# Side-chain requirements for a minibinder against a PaaI family thioesterase

The binding site on this bacterial PaaI family thioesterase poses a mixed chemical problem. An exposed strand offers backbone groups that need hydrogen-bond partners, while the neighbouring helices and loops place nonpolar side chains among charged ones. A binder has to cover this surface and compensate for the water it displaces.

Target sequence: MPRMTIADIEALMDRHFPDWRNFSTLEGLTDRELTLRMPFKTQLLRTGGTISGPAMMALADTAAYFMTLALAGPVPGAATANLDIHFLARPRPGDIIATARMLRLGRRLAVSTVELRSDGSEDVVAHATVTYALPSRDAAH

Starting minibinder, 65 residues: HRREMAPHVIIIKITRHPDGTEQGTWNSIPEDEAREPVRRALREAAENPGIEVFLVLVERPVERN

In silico complex, binder last:
């Protein structure tokens, strides 16, 4: 069972990172998966008309962060240690859907995978592994 | 929350390999250790047309700004 609900995550993000709603919409959470949408904006495009690598990396990072909050609890001080991503296709303009899954939740590290897809497509356009560094465990629930 | 994090630099590198595959990495480095890694990353991008580098400075927020 997740330690934080969607509403709990949204409240924490509104308090600490209020611009999060401009970038993404948290659409789903189970005990195994988190689903995050990046709404399309023209600012996300590269020259050539596809969604940029950095935008997709930011979405993957955010999804992993939310997955970490969901399972580890309120750790707003958690920080990305590393993200590795393979770009498998170049998505045209449209919303991108990230699906995050926790691979390992330890005391100091949380490792997640994130798959990115264009909205309405089953084809994976990017696949990431994201490592979050966790602060010292604290009862900051 | 950025206000709760120590200052650091995020080095984002996107590599297009000769076979057309693309990979990205994101590494967070404490600001006081970032000088050489940043210099190296920028040189790598300048010397290799398949490599793009993006730098993001994450600072402890100063309540005055």
């Amino acid at each position: 069972m997740p330690r934080m609900t969607i509403a709990d995550i949204e409240a924490l993000m509104d308090r600490h990172f209020p611009d999060w709603r401009n970038f993404s919409t948290l659409e789903g959470l189970t005990d195994r998966e988190l689903t995050l949408r990046m709404p399309f904006k023209t600012q996300l495009l590269r020259t050539g008309g596809t969604i940029s690598g950095p935008a997709m990396m930011a979405l993957a990072d955010t999804a992993a962060y939310f997955m970490t909050l969901a399972l580890a609890g309120p750790v707003p001080g958690a920080a990305t240690a590393n993200l590795d991503i393979h770009f498998l296709a170049r998505p045209r303009p449209g919303d991108i859907i990230a699906t995050a899954r926790m691979l390992r939740l330890g005391r100091r590290l949380a490792v997640s995978t994130v798959e990115l897809r264009s909205d309405g497509s089953e084809d994976v356009v990017a696949h990431a592994t994201v490592t979050y560094a966790l602060p010292s465990r604290d009862a900051a629930h | 929350h950025r206000r709760e994090m120590a200052p650091h630099v995020i080095i984002i590198k996107i590599t297009r390999h000769p076979d057309g595959t693309e990979q990205g990495t994101w590494n967070s480095i404490p600001e006081d250790e970032a000088r050489e890694p940043v210099r190296r990353a920028l040189r790598e991008a300048a010397e290799n047309p398949g490599i793009e580098v993006f730098l993001v400075l994450v600072e402890r927020p100063v309540e005055r700004n």

All structures and binding changes described here are computed predictions, not experimental observations. In the starting complex, binder strand 2 pairs with the backbone of target L83, I85 and F87, while strands 1 and 3 meet the helix carrying target P54 and M57. Each design is made from the running best and compared with it. Target residues are labelled as such, and all others belong to the binder.

## The paired strands

The model suggests that W26M, in strand 2, raises affinity for the target. Both side chains lie against target D61 and L83, and the backbone hydrogen bond to target L83 persists. As the pose shifts, methionine exchanges contact with target M57 for target T80, R60 reaches target F17, and S28 loses its hydrogen bond to target T80. A flexible chain may fit here more easily than a rigid indole. W26M is carried forward.

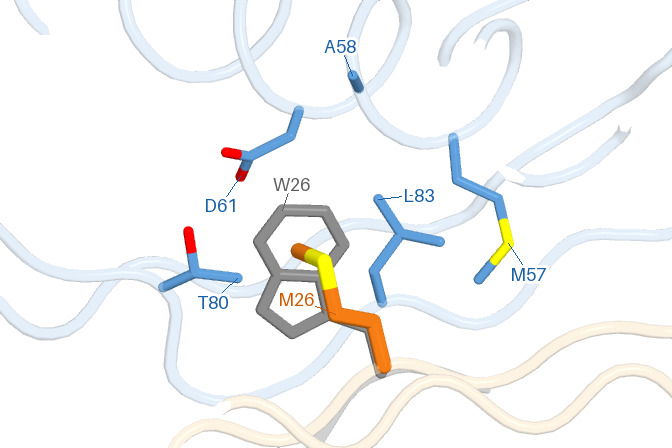
W26M, with the old side chain in gray, the new one in orange, and target M57, A58, D61, T80 and L83 in blue. The close-ups each come from a single predicted structure, whose polar contacts are dashed; only those that persist from model to model count as bonds in the text.

In the variant combining E22V and N27Q, both in strand 2, predicted recognition of the target is about the same. V22 keeps the backbone pairing and packing with target F87 but gives up a salt bridge to target R90. Q27 loses the hydrogen bond to target N82 and only grazes target A81. The pose shifts, and this design alone cannot separate the two effects. The running best stands.

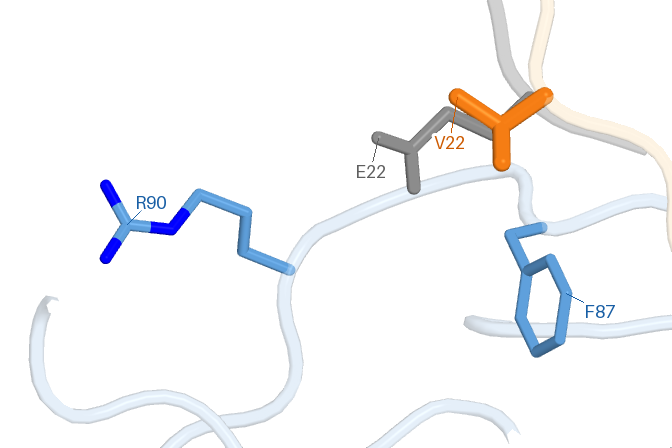
E22V in the double mutant, with target F87 and R90.

The thing to know about E22V alone is that it greatly strengthens the predicted interaction. The salt bridge again disappears, but so does the close approach of R16 to the like-charged target R90. In the shifted pose, M26 moves from target T80 to target M57 and P61 meets target F17 and P76, although I14 leaves target F87. Reduced repulsion and new packing plausibly outweigh the losses, and the comparison implies that N27Q cancels this benefit in the double mutant. E22V is kept.

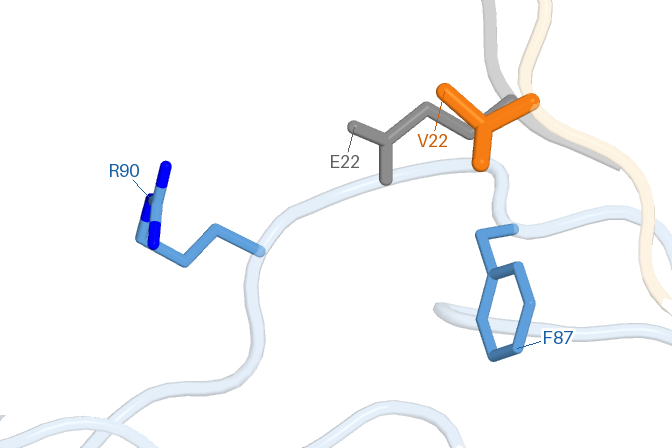
E22V as a single mutation, with target F87 and R90.

## The helices and adjoining loop

According to the model, I12Y in strand 1 leaves affinity far lower. Isoleucine rests against target M57, and tyrosine reaches target P54 as well. However, M26 loses target M57 and R60 loses its hydrogen bond to the backbone of target A78, so the larger ring may be crowding its neighbours out of position. I12 stays.

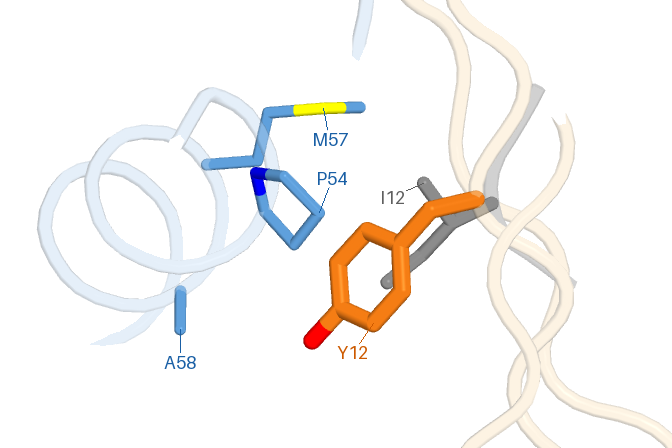
I12Y beside target P54, M57 and A58.

With K13L in strand 1 and P61I in strand 3, predicted recognition is far poorer. K13 only brushes target M57, and leucine finds no lasting contact. P61 nestles against target H16, F17 and P76, whereas isoleucine merely skims target H16 and G77, and the R60 bond to target A78 disappears. Losing the proline looks the likelier cause, but neither mutation is isolated. Both are dropped.

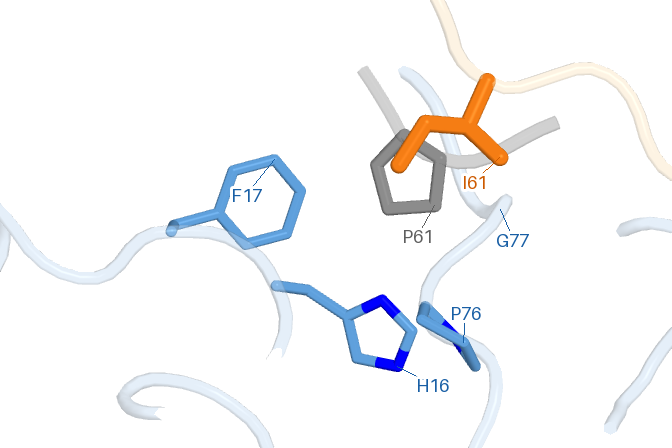
P61I among target H16, F17, P76 and G77.

## Around target H86 and P54

The main point about Q23T, in strand 2, is that it strengthens the modelled interaction. Glutamine and threonine both lie against target H86, so the contacts do not explain the gain. Threonine's branched side chain favors an extended backbone and may steady the paired strand. Q23T joins the running best.

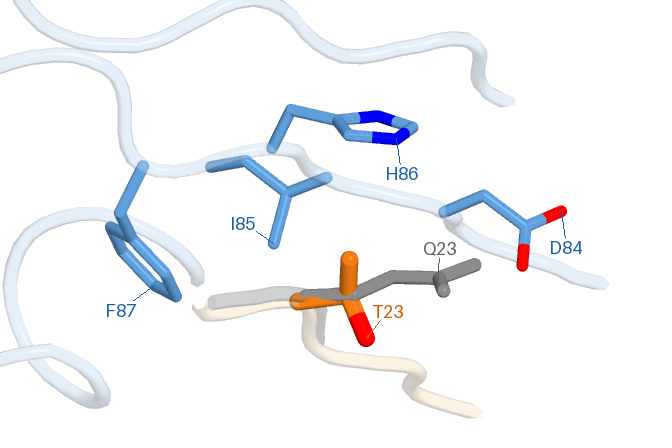
Q23T alongside target D84, I85, H86 and F87.

The model suggests that V56Y, in strand 3, leaves affinity about where it is. Valine has no consistent target contact, and tyrosine only just reaches target P54. I12 gains contact with target P54 and I14 with target F87, without evident benefit. The mutation is not retained.

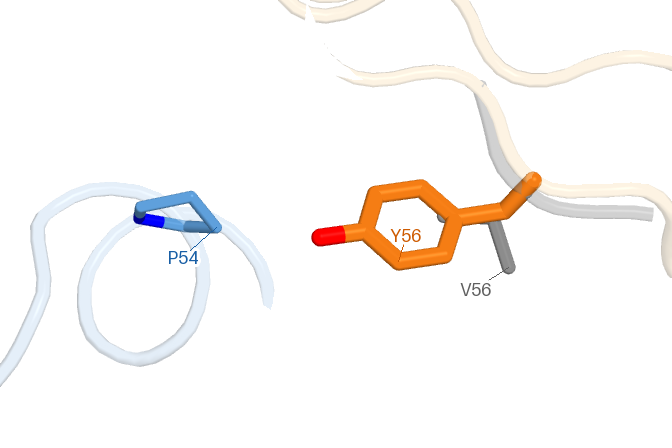
V56Y near target P54.

In the T23E variant, predicted recognition is poorer. Threonine's packing against target H86 gives way to a hydrogen bond with the same residue. That bond may not repay the cost of partly desolvating a carboxylate, and glutamate is also less inclined to form a strand. T23 remains.

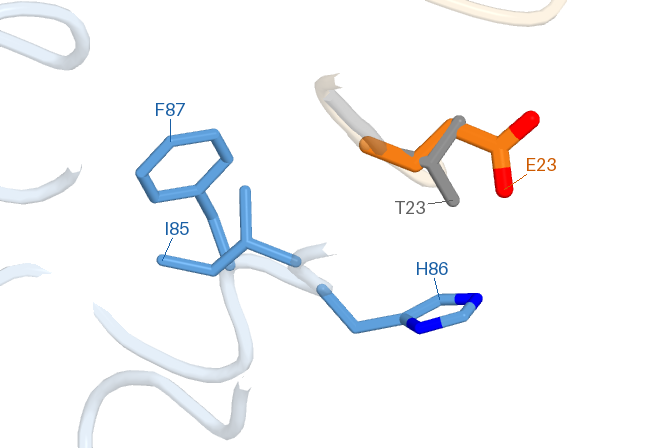
T23E with target I85, H86 and F87.

## The binder's N-terminal end

The notable feature of R2T, in strand 1, is that it weakens the predicted interaction. Neither residue holds a lasting target contact, so local contacts offer no explanation. The pose nevertheless shifts, separating M26 from target M57 and costing S28 its packing and backbone pairing with target T80. The effect appears indirect, and R2 is kept.

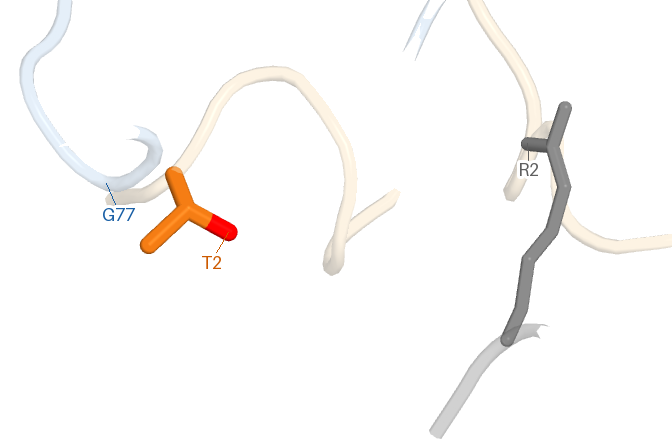
R2T near target G77, with the old binder laid onto the new pose.

The model indicates that R3V in strand 1, together with N27R in strand 2, raises affinity. R3 sits near the like-charged target R15, whereas valine settles against target H16 and P76. R27 gives up asparagine's hydrogen bonds to target A81 and N82 and only brushes target T80 and A81, while R60 leaves target A79. Replacing repulsion with nonpolar contact at position 3 is a plausible source of the gain, but the result belongs to the pair. Both are carried forward.

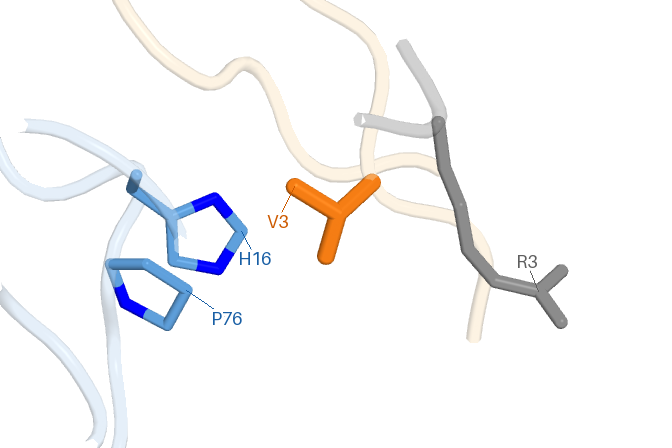
R3V with target H16 and P76, the old binder superimposed on the new pose.

## Along target I85 and F87

In the V22W variant, predicted recognition is essentially intact. Tryptophan keeps the same backbone bond and packing with target F87, and its extra bulk finds no new partner. The position seems to accept nonpolar side chains of quite different sizes. The running best keeps valine.

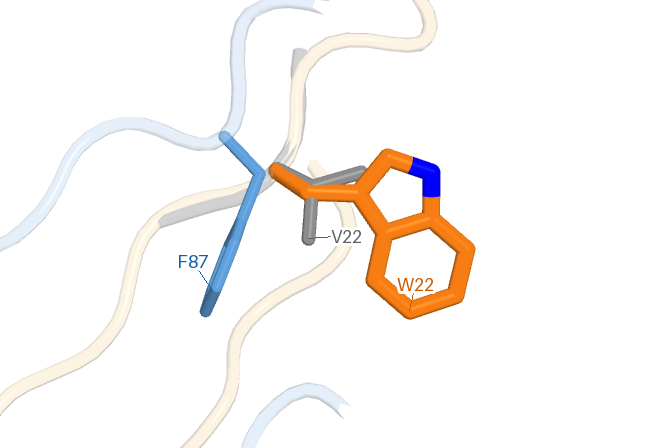
V22W beside target F87.

The thing to know about G24D, in strand 2, is that it greatly weakens the predicted interaction. Glycine pairs with the backbone of target I85, but with aspartate the binder cannot be placed reliably, so its new contacts are unknown. A charged side chain probably has neither room nor adequate solvation where the strands meet. G24 stays.

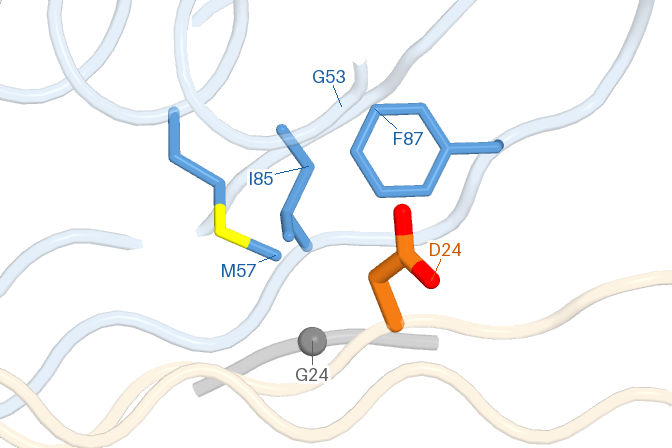
G24D with target G53, M57, I85 and F87.

## The central strand and flanking loops

The model suggests that F54H and E63P, both in strand 3, together lower affinity. Histidine preserves phenylalanine's contact with target P54. E63 lies along target P76, G77 and P135, hydrogen-bonds to the backbone of target G77 and forms a salt bridge with target R137, whereas proline retains only target P135. V3 also loses target P76. The lost loop contacts could account for the decline, although a more polar ring at position 54 may contribute. Neither mutation is kept.

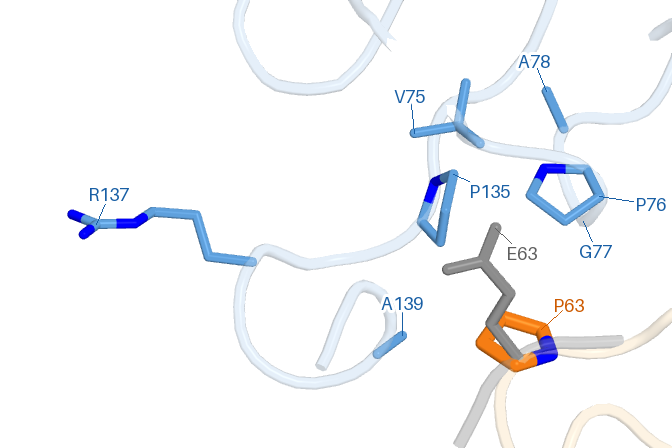
E63P with target residues including P76, G77, P135 and R137.

In the variant carrying T23F and S28Y, both in strand 2, predicted recognition is far poorer. F23 extends its contact from target H86 to target D84 and I85. Y28 still touches target T80 and gains a hydrogen bond to target D61, but loses serine's backbone pairing with target T80. Although P61 gains target G77, V3 leaves target H16 and P76, and R60 loses its bond to target A78. One or both rings may disturb the seating of the binder, and the pair is discarded.

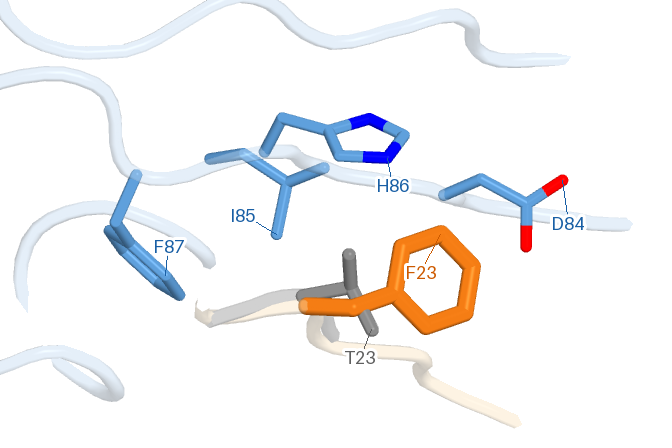
T23F alongside target D84, I85, H86 and F87.

The main point about M26V is that it sharply weakens the modelled interaction. Methionine spans target M57, D61 and L83 while its backbone pairs with target L83. With valine, no dependable arrangement of the complex emerges. A short, branched side chain probably cannot bridge from the target's strand to its helix. M26 is retained.

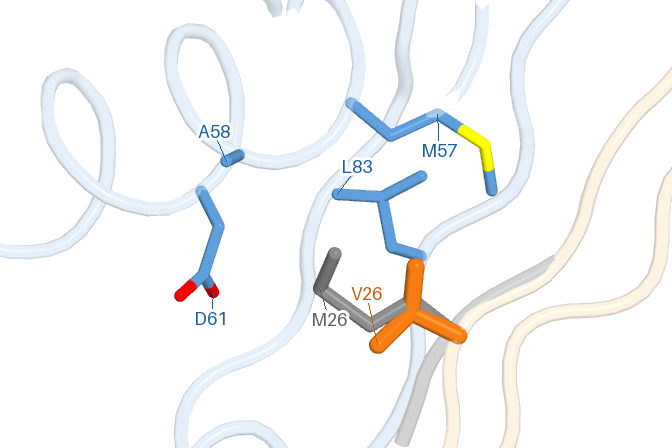
M26V with target M57, A58, D61 and L83.

According to the model, F54A with R60V, both in strand 3, leaves affinity far lower. Alanine no longer reaches target P54, and valine replaces arginine's hydrogen bond to the backbone of target A78 with a glancing touch on target G77. V3 also loses target P76, and E63 its bond to target G77. Shortening either side chain could be responsible, and both mutations are dropped.

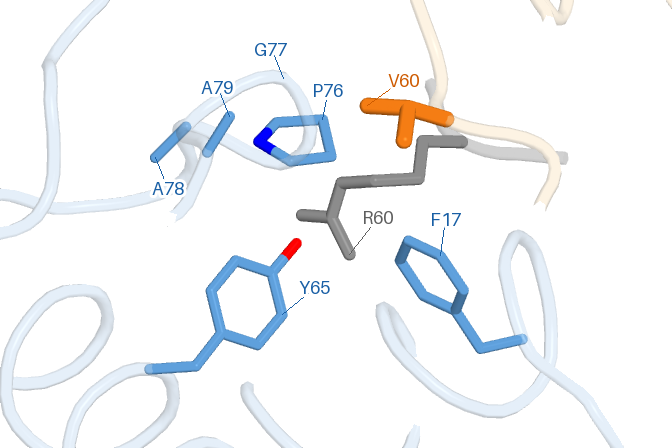
R60V with target F17, Y65, P76, G77, A78 and A79.

In the M26T variant, predicted recognition is far poorer. Threonine still touches target L83 but loses the backbone bond to it, along with contact to target M57 and D61. The S28 pairing with target T80, the R60 bond to target A78 and the P61 contact with target H16 also go. Threonine resembles valine in shape, which supports the inference that this position needs reach. Methionine stays.

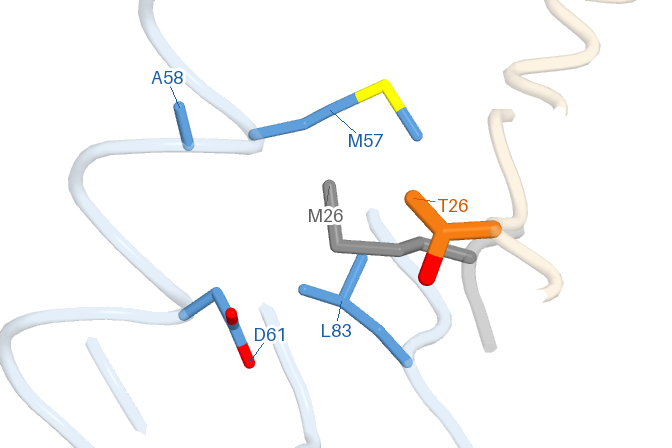
M26T with target M57, A58, D61 and L83.

The thing to know about T25F in strand 2 with E63Y in strand 3 is that the pair weakens the predicted interaction. F25 rests on target N82, replacing threonine's faint contacts with target M57, L83 and D84. Y63 keeps glutamate's packing and adds target A139 and A140, but forfeits the hydrogen bond to target G77 and the salt bridge to target R137. V3 again loses target P76. Broader packing may not replace those polar interactions, though T25F could share the cost. The running best is unchanged.

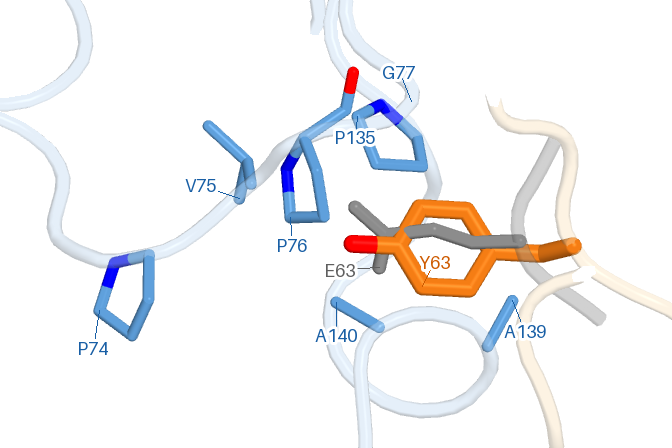
E63Y with target residues including P76, G77, P135, A139 and A140.

The model suggests that E59Q, in strand 3, leaves affinity about where it is. Both side chains only graze target F17, so the charge here seems to matter little. The mutation is not carried forward.

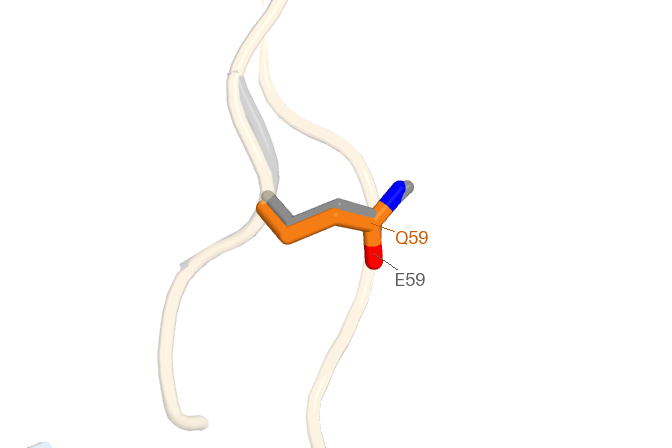
E59Q, with no target residue close enough to be drawn.

## The assembled interface

The best design overall carries R3V, E22V, Q23T, M26 in place of the starting W26, and N27R. Its predicted binding is far better than that of the start, and its interface is modelled with confidence.

Final sequence: HRVEMAPHVIIIKITRHPDGTVTGTMRSIPEDEAREPVRRALREAAENPGIEVFLVLVERPVERN

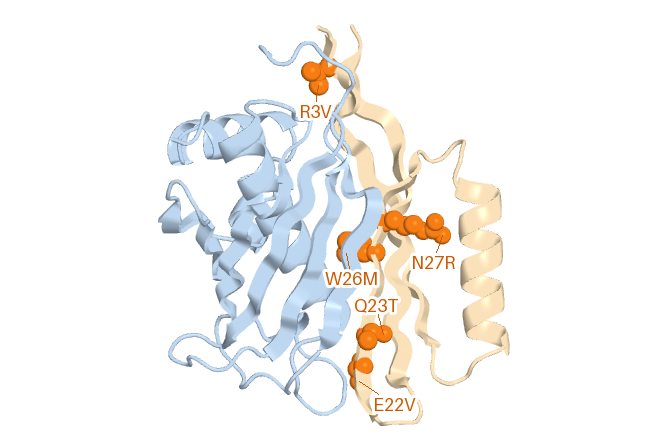
The whole final complex, with the target in pale blue, the binder in pale orange and side chains that differ from the start as orange spheres.

The predictions favor a binder whose strand 2 pairs with the target backbone, joining positions 22, 24, 26 and 28 to target F87, I85, L83 and T80. Along that strand they prefer a nonpolar residue at 22, threonine at 23, glycine at 24 and a long, flexible methionine at 26 that reaches target M57 and D61. I12, I14 and F54 cover the target helix with nonpolar side chains.

Around target H16 and P76, the favored design uses compact nonpolar residues, V3 and P61. Nearby, R60 and E63 hydrogen-bond to the target's loop backbone, and E63 also pairs with target R137. Support for these four positions, and for 28 and 54, is less direct because it comes from paired mutations.

The predictions argue against aspartate at 24, short branched residues at 26, tyrosine at 12 and glutamate at 23, and probably against placing binder arginines near target R15 or R90. Added aromatic bulk brings no predicted gain in any design that includes it, so the model favors side chains that fit the available space and preserve the backbone pairing.